Researcher: This site on a lipocalin-like domain-containing protein from Gelidibacter mixes greasy strand residues with many aspartates. How does a small helical binder cover the first without burying the second unpaired?

The target sequence: MKQFKILTLVLVAMLTFNCSSDDDSPAPQPTAHELLMSGKWLITSTTGVTLDNCMKMSYFHFTTQDTLISESFNTGDDGKCQSDGTSVVKYTLIDNDKKLRIDLGDGDDVIMSIESISESKLILKSQDLTTTLEKKN

The starting 64-residue binder: MLERILEKIERLVSRGIPFILALIAVREEIRELAREEADARELSAQEIVELYREYVREARRRRR

The predicted pose of the binder on its target:
């Protein structure tokens, strides 16, 4: 008879435990800034353009809430993949964090829609060009 | 006007701006070029890539 009382207590504890599991709140959604800043973003594809493997080493690195470091990679005439240099530019999230503005200097800027962003993937759109970026691990 | 567009792409890339971002940066100039040419259609992104590659080859030949 002790066995049935112990079993009943265990069943009640399991029901209490299940209520606790059902009450788990989802983790807070990271902000667009937090996701952008979470790592380096390699440019892996763009619609309507063929990218070679060297160009796919090019990246965005959002180092602060307003600073973007980028590096351009291109294949030279010798067939070797080379960096063309590193830039430091300002960026801003606008339109309730739905758009990315990049200030290229000299009164020049680029505005792109953030079509989606996750921990691993960033999709940017400017008119007919949709660019997929993937976080470097 | 086309040569100026291709020159701008080269300058941005040489500063470390990824080619795709440079291509996006000149999209308005490409549209303006289409409006200024009598028979103009807007050049596609891939057409600009091909023209840019030829521009870089030509510029290198002139520097030799």
């Amino acid at each position: 008879m002790k066995q049935f009382k112990i079993l009943t207590l265990v069943l009640v504890a399991m029901l209490t435990f299940n209520c606790s599991s059902d009450d788990d709140s989802p983790a807070p959604q990271p902000t667009a800034h937090e996701l952008l800043m979470s790592g380096k973003w390699l440019i892996t594809s763009t619609t309507g353009v063929t990218l070679d493997n060297c160009m796919k080493m090019s990246y965005f690195h959002f180092t602060t809430q307003d600073t973007l470091i980028s590096e351009s990679f291109n294949t030279g005439d010798d067939g070797k993949c080379q960096s063309d240099g590193t830039s430091v530019v300002k960026y801003t999230l606008i339109d309730n964090d739905k758009k990315l503005r990049i200030d290229l200097g000299d009164g020049d800027d680029v505005i792109m829609s953030i079509e989606s962003i996750s921990e691993s993937k960033l999709i940017l759109k400017s008119q007919d060009l949709t660019t997929t970026l993937e976080k470097k691990n | 006007m086309l040569e100026r567009i291709l020159e701008k792409i080269e300058r941005l890339v040489s500063r470390g701006i990824p080619f795709i971002l440079a291509l996006i940066a000149v999209r308005e100039e490409i549209r303006e070029l289409a409006r200024e040419e009598a028979d103009a259609r807007e050049l596609s992104a891939q057409e600009i890539v091909e023209l840019y590659r030829e521009y870089v080859r030509e510029a290198r030949r002139r520097r030799r």

Modeller: Each mutant probes that balance. All the structures and binding outcomes here are computed, not measured.

Researcher: The first mutant has F19R, A25S and R53H. The binder's Phe19 grazes the target's Ser72, Ala25 its Leu104 and Val110, and Arg53 its Thr50 and Met55. What is the effect on binding?

Modeller: Very unfavourable: predicted binding suffers badly, and no reliable pose emerges. Such light contacts don't explain that, though a charge at position 19 may suit its surroundings poorly.

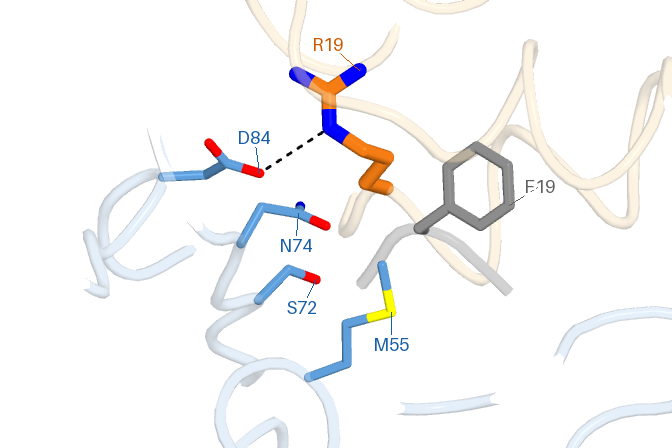
F19R near the target's Met55, Ser72, Asn74 and Asp84, with the old side chain gray, the new orange and the target's residues blue. Dashes in these pictures mark polar contacts in a single prediction; some don't hold up in repeat predictions, and the text doesn't count them.

Researcher: Take F19Y, R27K and A45L. Phe19 brushes the target's Ser72, Arg27 rests on its Leu129, and Ala45 skims Gly48, Val49 and Leu129. Is this a worse binder than the start?

Modeller: Yes, it is predicted to bind worse. Tyr19 reaches the target's Met55, Lys27 pairs with Asp128, and Leu45 lies against Val49 and Leu129. But the binder's Leu23 loses Leu129, so the added bulk may displace existing packing.

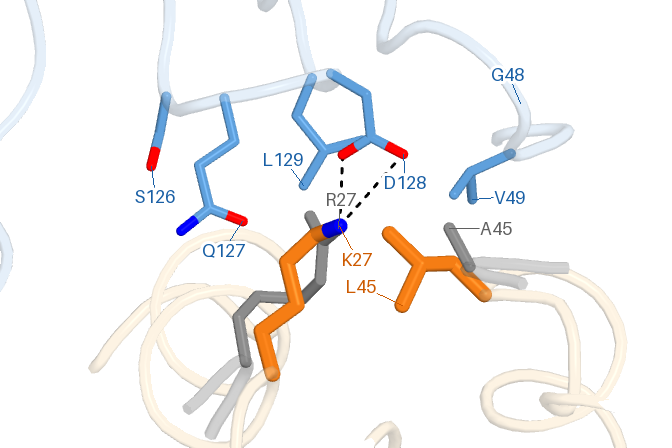
R27K and A45L by the target's Val49, Asp128 and Leu129.

Researcher: K8A, R31A and R60Y replace side chains that bond to the target's Asp108, Gln127 and Asp77, respectively. Might this mutant bind more poorly?

Modeller: Yes, poorer binding is expected. Neither alanine holds a contact, and Tyr60 only grazes the target's Asn74. The lost salt bridges and hydrogen bond are the likely cost.

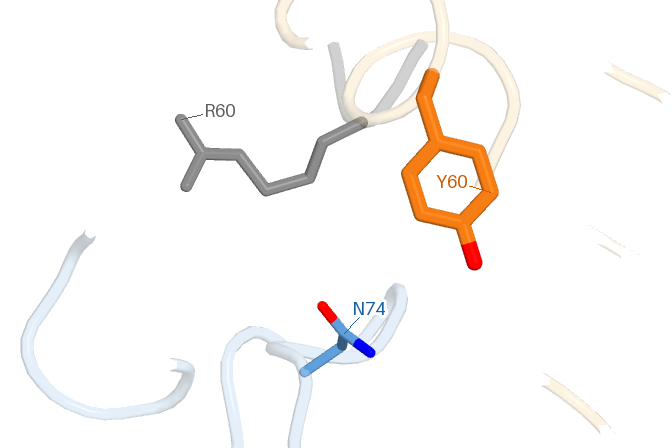
R60Y by the target's Asn74, with the old binder laid onto the new pose.

Researcher: Next come R15K, P18G and I20L. Arg15 bonds to the target's Leu104 backbone, Pro18 sits against Ile43, Ser58, Phe60 and Ser70, and Ile20 against Thr46, Val49 and Leu51. Is this mutant worse at binding?

Modeller: No, it is predicted to be better, and becomes the current lead with all three mutations. The pose shifts. Lys15 bonds to the target's Leu104 and Gly105 backbone and pairs with Asp106. Gly18 makes little contact, but Leu20 takes over Ile43 and Phe60 and adds Thr131, while the binder's Phe19 gains Ile43, Leu51 and Ser58. Removing the proline ring may let the second helix settle onto the hydrophobic strands, though no mutation is tested alone.

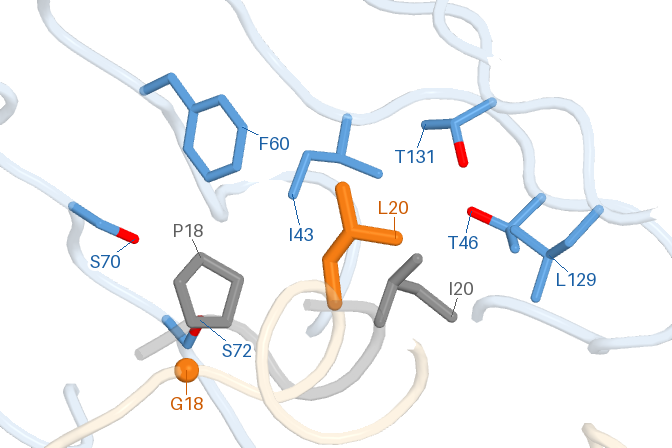
I20L and P18G near the target's Ile43, Phe60, Ser72 and Thr131.

Researcher: Leu12 now skims the target's Leu104 and Asp108, Arg27 holds Asp128 and Leu129, and the binder's Val49 meets the target's Val49. So if I introduce L12T, R27K and V49A, does binding go down?

Modeller: Yes, predicted binding drops. Lys27 and Ala49 keep those partners, but Thr12 has none, and the binder's Phe19 slips off Ile43. Thinner hydrophobic packing may be responsible.

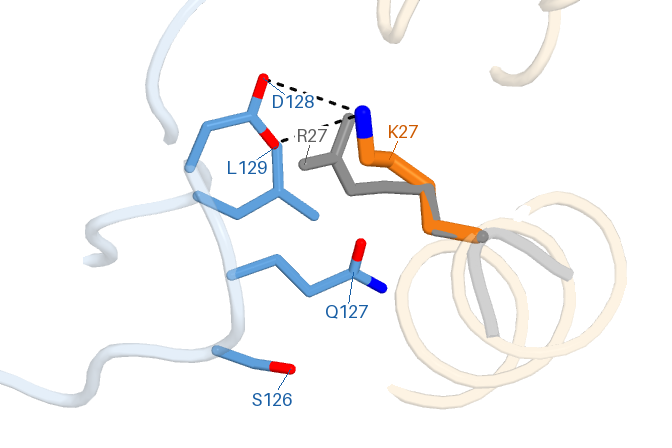
R27K beside the target's Gln127, Asp128 and Leu129.

Researcher: Leu21 nestles against the target's Phe60, Ile102 and Leu104. Arg53 engages Asp52, Met55 and Asn74, and Arg57 the Thr75 backbone. Can a mutant with L21Y, R53E and R57H out-bind the current lead?

Modeller: No, it falls short in the prediction. Tyr21 keeps the packing and hydrogen-bonds to the target's Ser70, but Glu53 and His57 make only glancing contacts. Swapping positive for negative near Asp52 probably hurts.

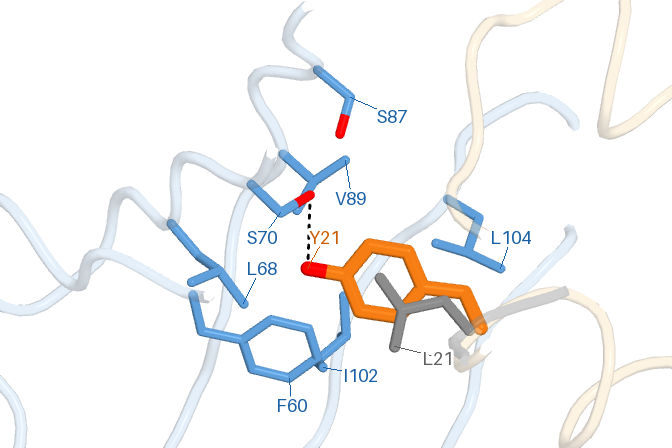
L21Y among the target's Phe60, Ser70, Ile102 and Leu104.

Researcher: Consider L21K, Q46Y and R60L. Leu21 fills that same hydrophobic patch, and Gln46 touches the target's Val49 and Thr50 backbone. Arg60 now bonds to Asn74, Gln82 and Asp84. Characterise the effect.

Modeller: Strongly unfavourable: modelled binding collapses, leaving no dependable pose. Burying lysine among hydrocarbon side chains is plausibly costly, and leucine cannot replace arginine's polar bonds.

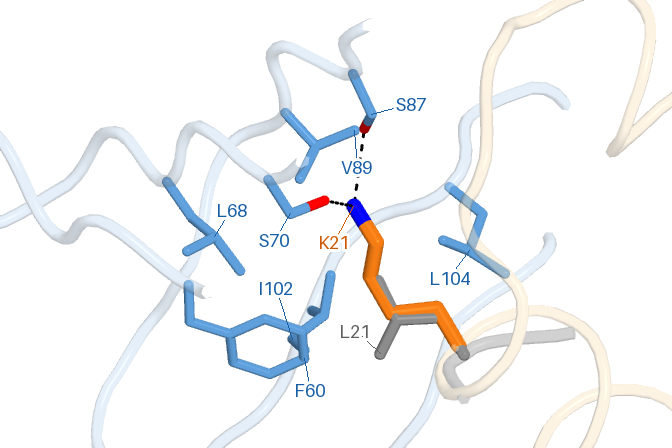
L21K with the target's Phe60, Ile102 and Leu104.

Researcher: L21I, L23Y and R60Y alter Leu21 and Arg60 again, along with Leu23, which lies on the target's Leu129. Is this a worse binder than the current lead?

Modeller: Yes, it is predicted to bind far worse. Ile21 misses the target's Leu104, and Tyr60 finds no stable partner. Tyr23 adds Thr46, Thr47 and Val49, but apparently cannot make up for those losses.

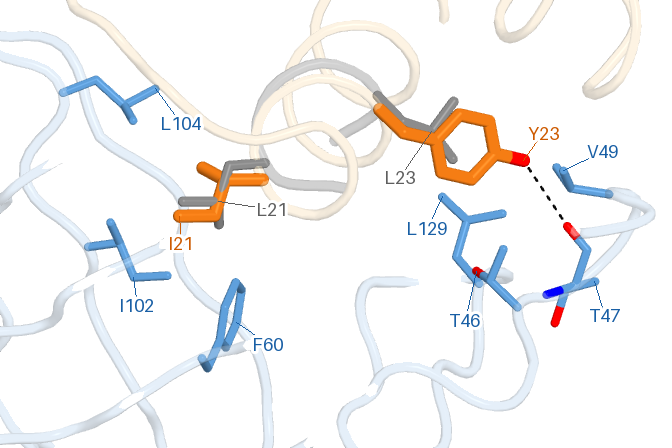
L21I and L23Y near the target's Thr46, Phe60, Ile102 and Leu129.

Researcher: Ala25 lies lightly against the target's Leu104 and Val110, Gln46 bonds to Thr50, and Arg60 pairs with Asp84. Might A25S, Q46E and R60E weaken binding?

Modeller: Yes, weaker binding is expected. Ser25 stays peripheral, Glu46 moves to the target's Gly48, and Glu60 holds nothing. The binder's Phe19 also leaves Ile43, Leu51 and Met55. An acidic target probably repels the added carboxylates.

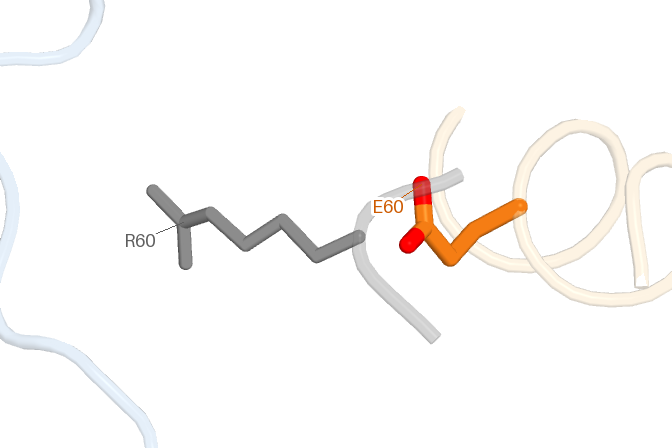
R60E, with the old binder laid onto the new pose and no target residue close enough to draw.

Researcher: With A45T, R57Q and R60Q, Ala45 gives way at the edge of the target's Val49 and Leu129, Arg57 at Thr75, and Arg60 at Asn74, Gln82 and Asp84. Is this mutant worse than the current lead?

Modeller: Yes, it is computed to be worse. None of the new side chains keeps a lasting contact. Glutamine can hydrogen-bond, so arginine's reach and charge seem to matter here.

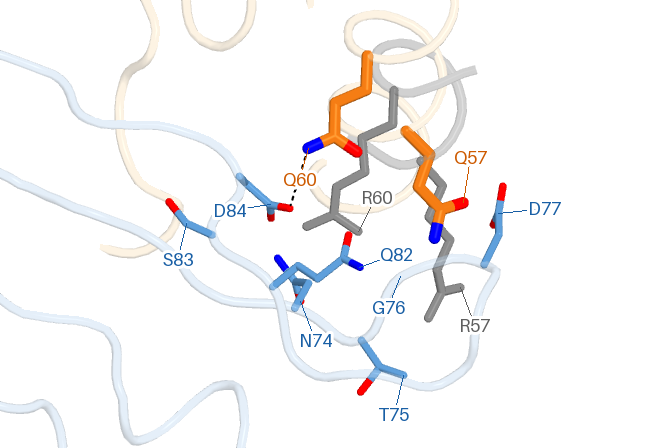
R60Q and R57Q near the target's Asn74, Thr75, Gln82 and Asp84.

Researcher: Ala25 borders the target's Leu104 and Val110, Gln46 contacts Val49 and Thr50, and Arg61 pairs with Asp77. If I introduce A25V, Q46L and R61K, does binding go down?

Modeller: No, predicted binding holds about steady, and the current lead stays. Lys61 preserves the salt bridge, while Val25 and Leu46 only brush the target. The hydrogen bond from Gln46 looks dispensable.

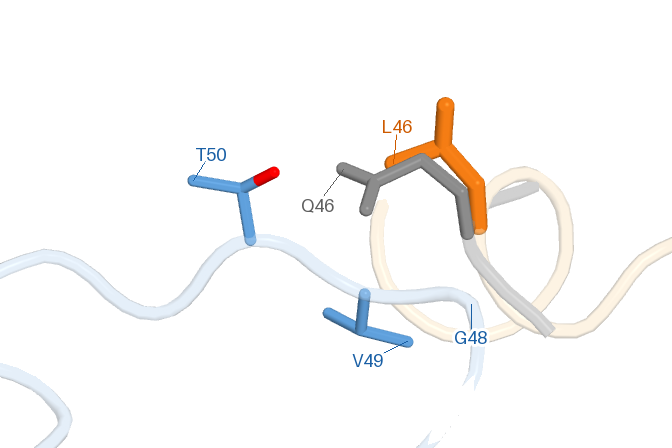
Q46L beside the target's Gly48, Val49 and Thr50.

Researcher: Lys15 holds the target's Leu104, Gly105 and Asp106, Leu23 its Leu129, and the binder's Val49 its Val49. Can K15R, L23F and V49T out-bind the current lead?

Modeller: No, the mutant is predicted to fall far short. Arg15 switches its salt bridge to the target's Asp108, Phe23 leaves Leu129 for Gly48 and Val49, and Thr49 hardly makes contact. The binder's Phe19 loses Ile43 and Leu20 loses Phe60. As with tyrosine, a ring at position 23 may disturb how the helix sits.

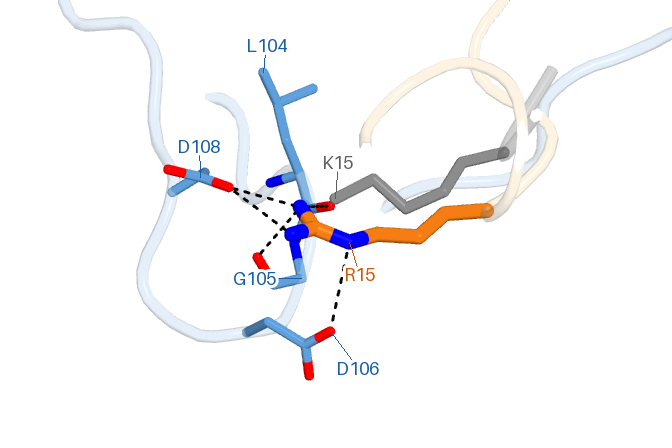
K15R near the target's Leu104, Gly105, Asp106 and Asp108.

Researcher: Now I5V, A45P and A59R. Ile5 and Ala59 have no stable target contact, and Ala45 skims the target's Thr47, Gly48, Val49 and Leu129. What is the effect?

Modeller: Favourable: predicted binding improves, and all three mutations pass into the current lead. Pro45 rests on the target's Leu129, and the backbone of the binder's Gln46 bonds to that of Gly48. Proline often suits the start of a helix and may steady the third one. Val5 and Arg59 still make no steady contact, but indirect contributions remain possible.

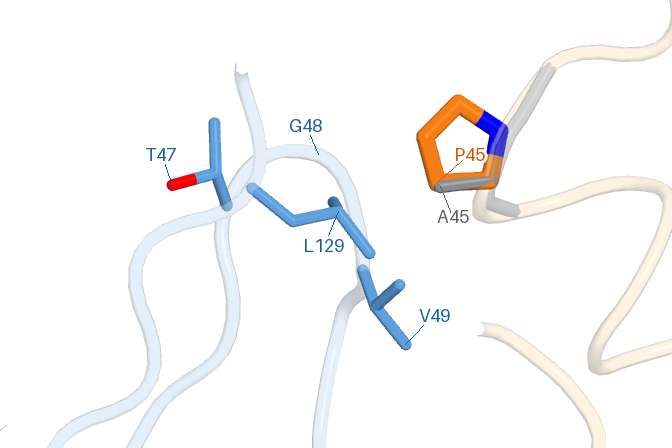
A45P by the target's Thr47, Gly48, Val49 and Leu129.

Researcher: R27Q, R31L and R53F replace arginines. Arg27 holds the target's Asp128 and Leu129, Arg31 leans on Gln127, and Arg53 engages Asp52, Met55 and Asn74. Is the result a worse binder?

Modeller: Yes, far worse by prediction. The pose shifts, with Gln27 bonding to the target's Thr46 and Thr47, Leu31 lying on Gln127 and Leu129, and Phe53 on Val49. Both salt bridges vanish, as does that of the binder's Lys8, and Phe19 leaves Ile43 and Leu51. The charges probably help hold the binder in register.

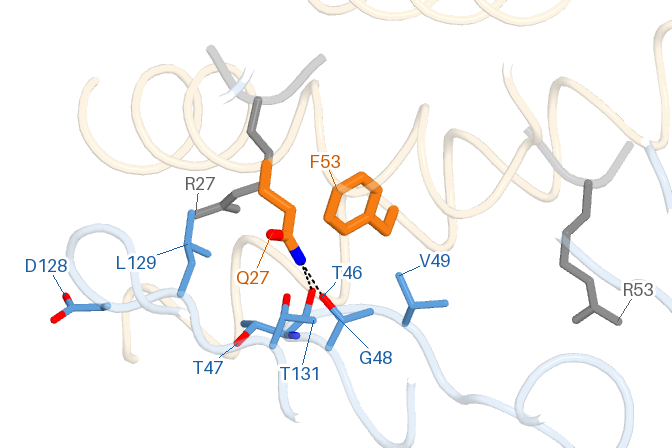
R27Q and R53F near the target's Thr46, Val49, Asp128 and Leu129.

Researcher: Leu21 covers the target's Phe60, Ile102 and Leu104, Glu28 touches Val110, and Arg31 meets Gln127. Might L21M, E28F and R31L bind more poorly?

Modeller: Yes, poorer binding is expected. Met21 keeps the same partners, Phe28 joins Leu31 on the target's Gln127, and the binder's Ile24 loses Ser126. These modest changes don't clearly explain the decline.

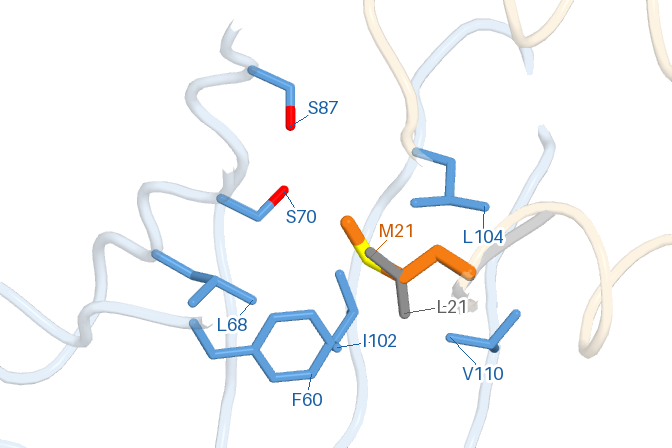
L21M among the target's Phe60, Ile102 and Leu104.

Researcher: Take L20I, I24W and E28H. Leu20 contacts the target's Ile43, Phe60 and Thr131, Ile24 its Val110, Met112 and Ser126, and Glu28 its Val110. Is this mutant worse than the current lead?

Modeller: Yes, it is predicted to be much worse. Trp24 spreads onto the target's Lys125, Leu129, Thr130 and Thr131, but Ile20 loses Phe60, His28 holds nothing, and the binder's Phe19 leaves Ile43 and Leu51. The large indole may pry the helix from its seat.

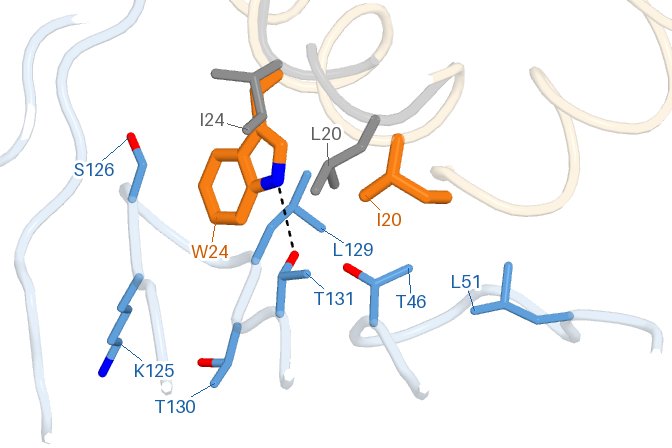
I24W and L20I near the target's Thr46, Leu51, Ser126 and Thr131.

Researcher: Which design is best overall?

Modeller: The one carrying I5V, R15K, P18G, I20L, A45P and A59R. It has a confidently modelled interface and is predicted to bind far better than the start.

Its sequence: MLERVLEKIERLVSKGIGFLLALIAVREEIRELAREEADARELSPQEIVELYREYVRERRRRRR

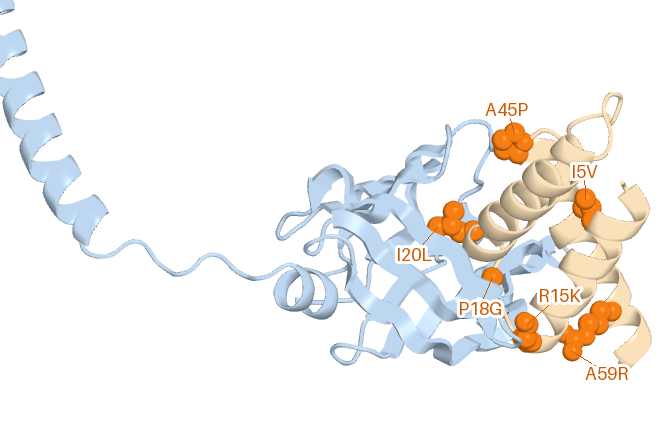
The final complex, with the target pale blue, the binder pale orange and side chains that differ from the start as orange spheres.

Researcher: What does this target want from a binder?

Modeller: The predictions favor a closely fitted hydrophobic second helix: Phe19 on the target's Ile43, Leu51 and Met55, Leu20 and Leu21 around its Phe60, Leu23 on Leu129, and Ile24 on Val110 and Met112. Compact Gly18 and Pro45 suit the flanks. Around that core they favor positive side chains, with the binder's Lys8, Lys15, Arg27, Arg53, Arg60 and Arg61 meeting the target's Asp108, Asp106, Asp128, Asp52, Asp84 and Asp77, respectively.

They disfavor charges at binder positions 19 and 21, aromatic rings at 23 and 24, and neutral or acidic replacements for Arg53, Arg57 and Arg60. Because the mutations always come in groups, each preference is an inference.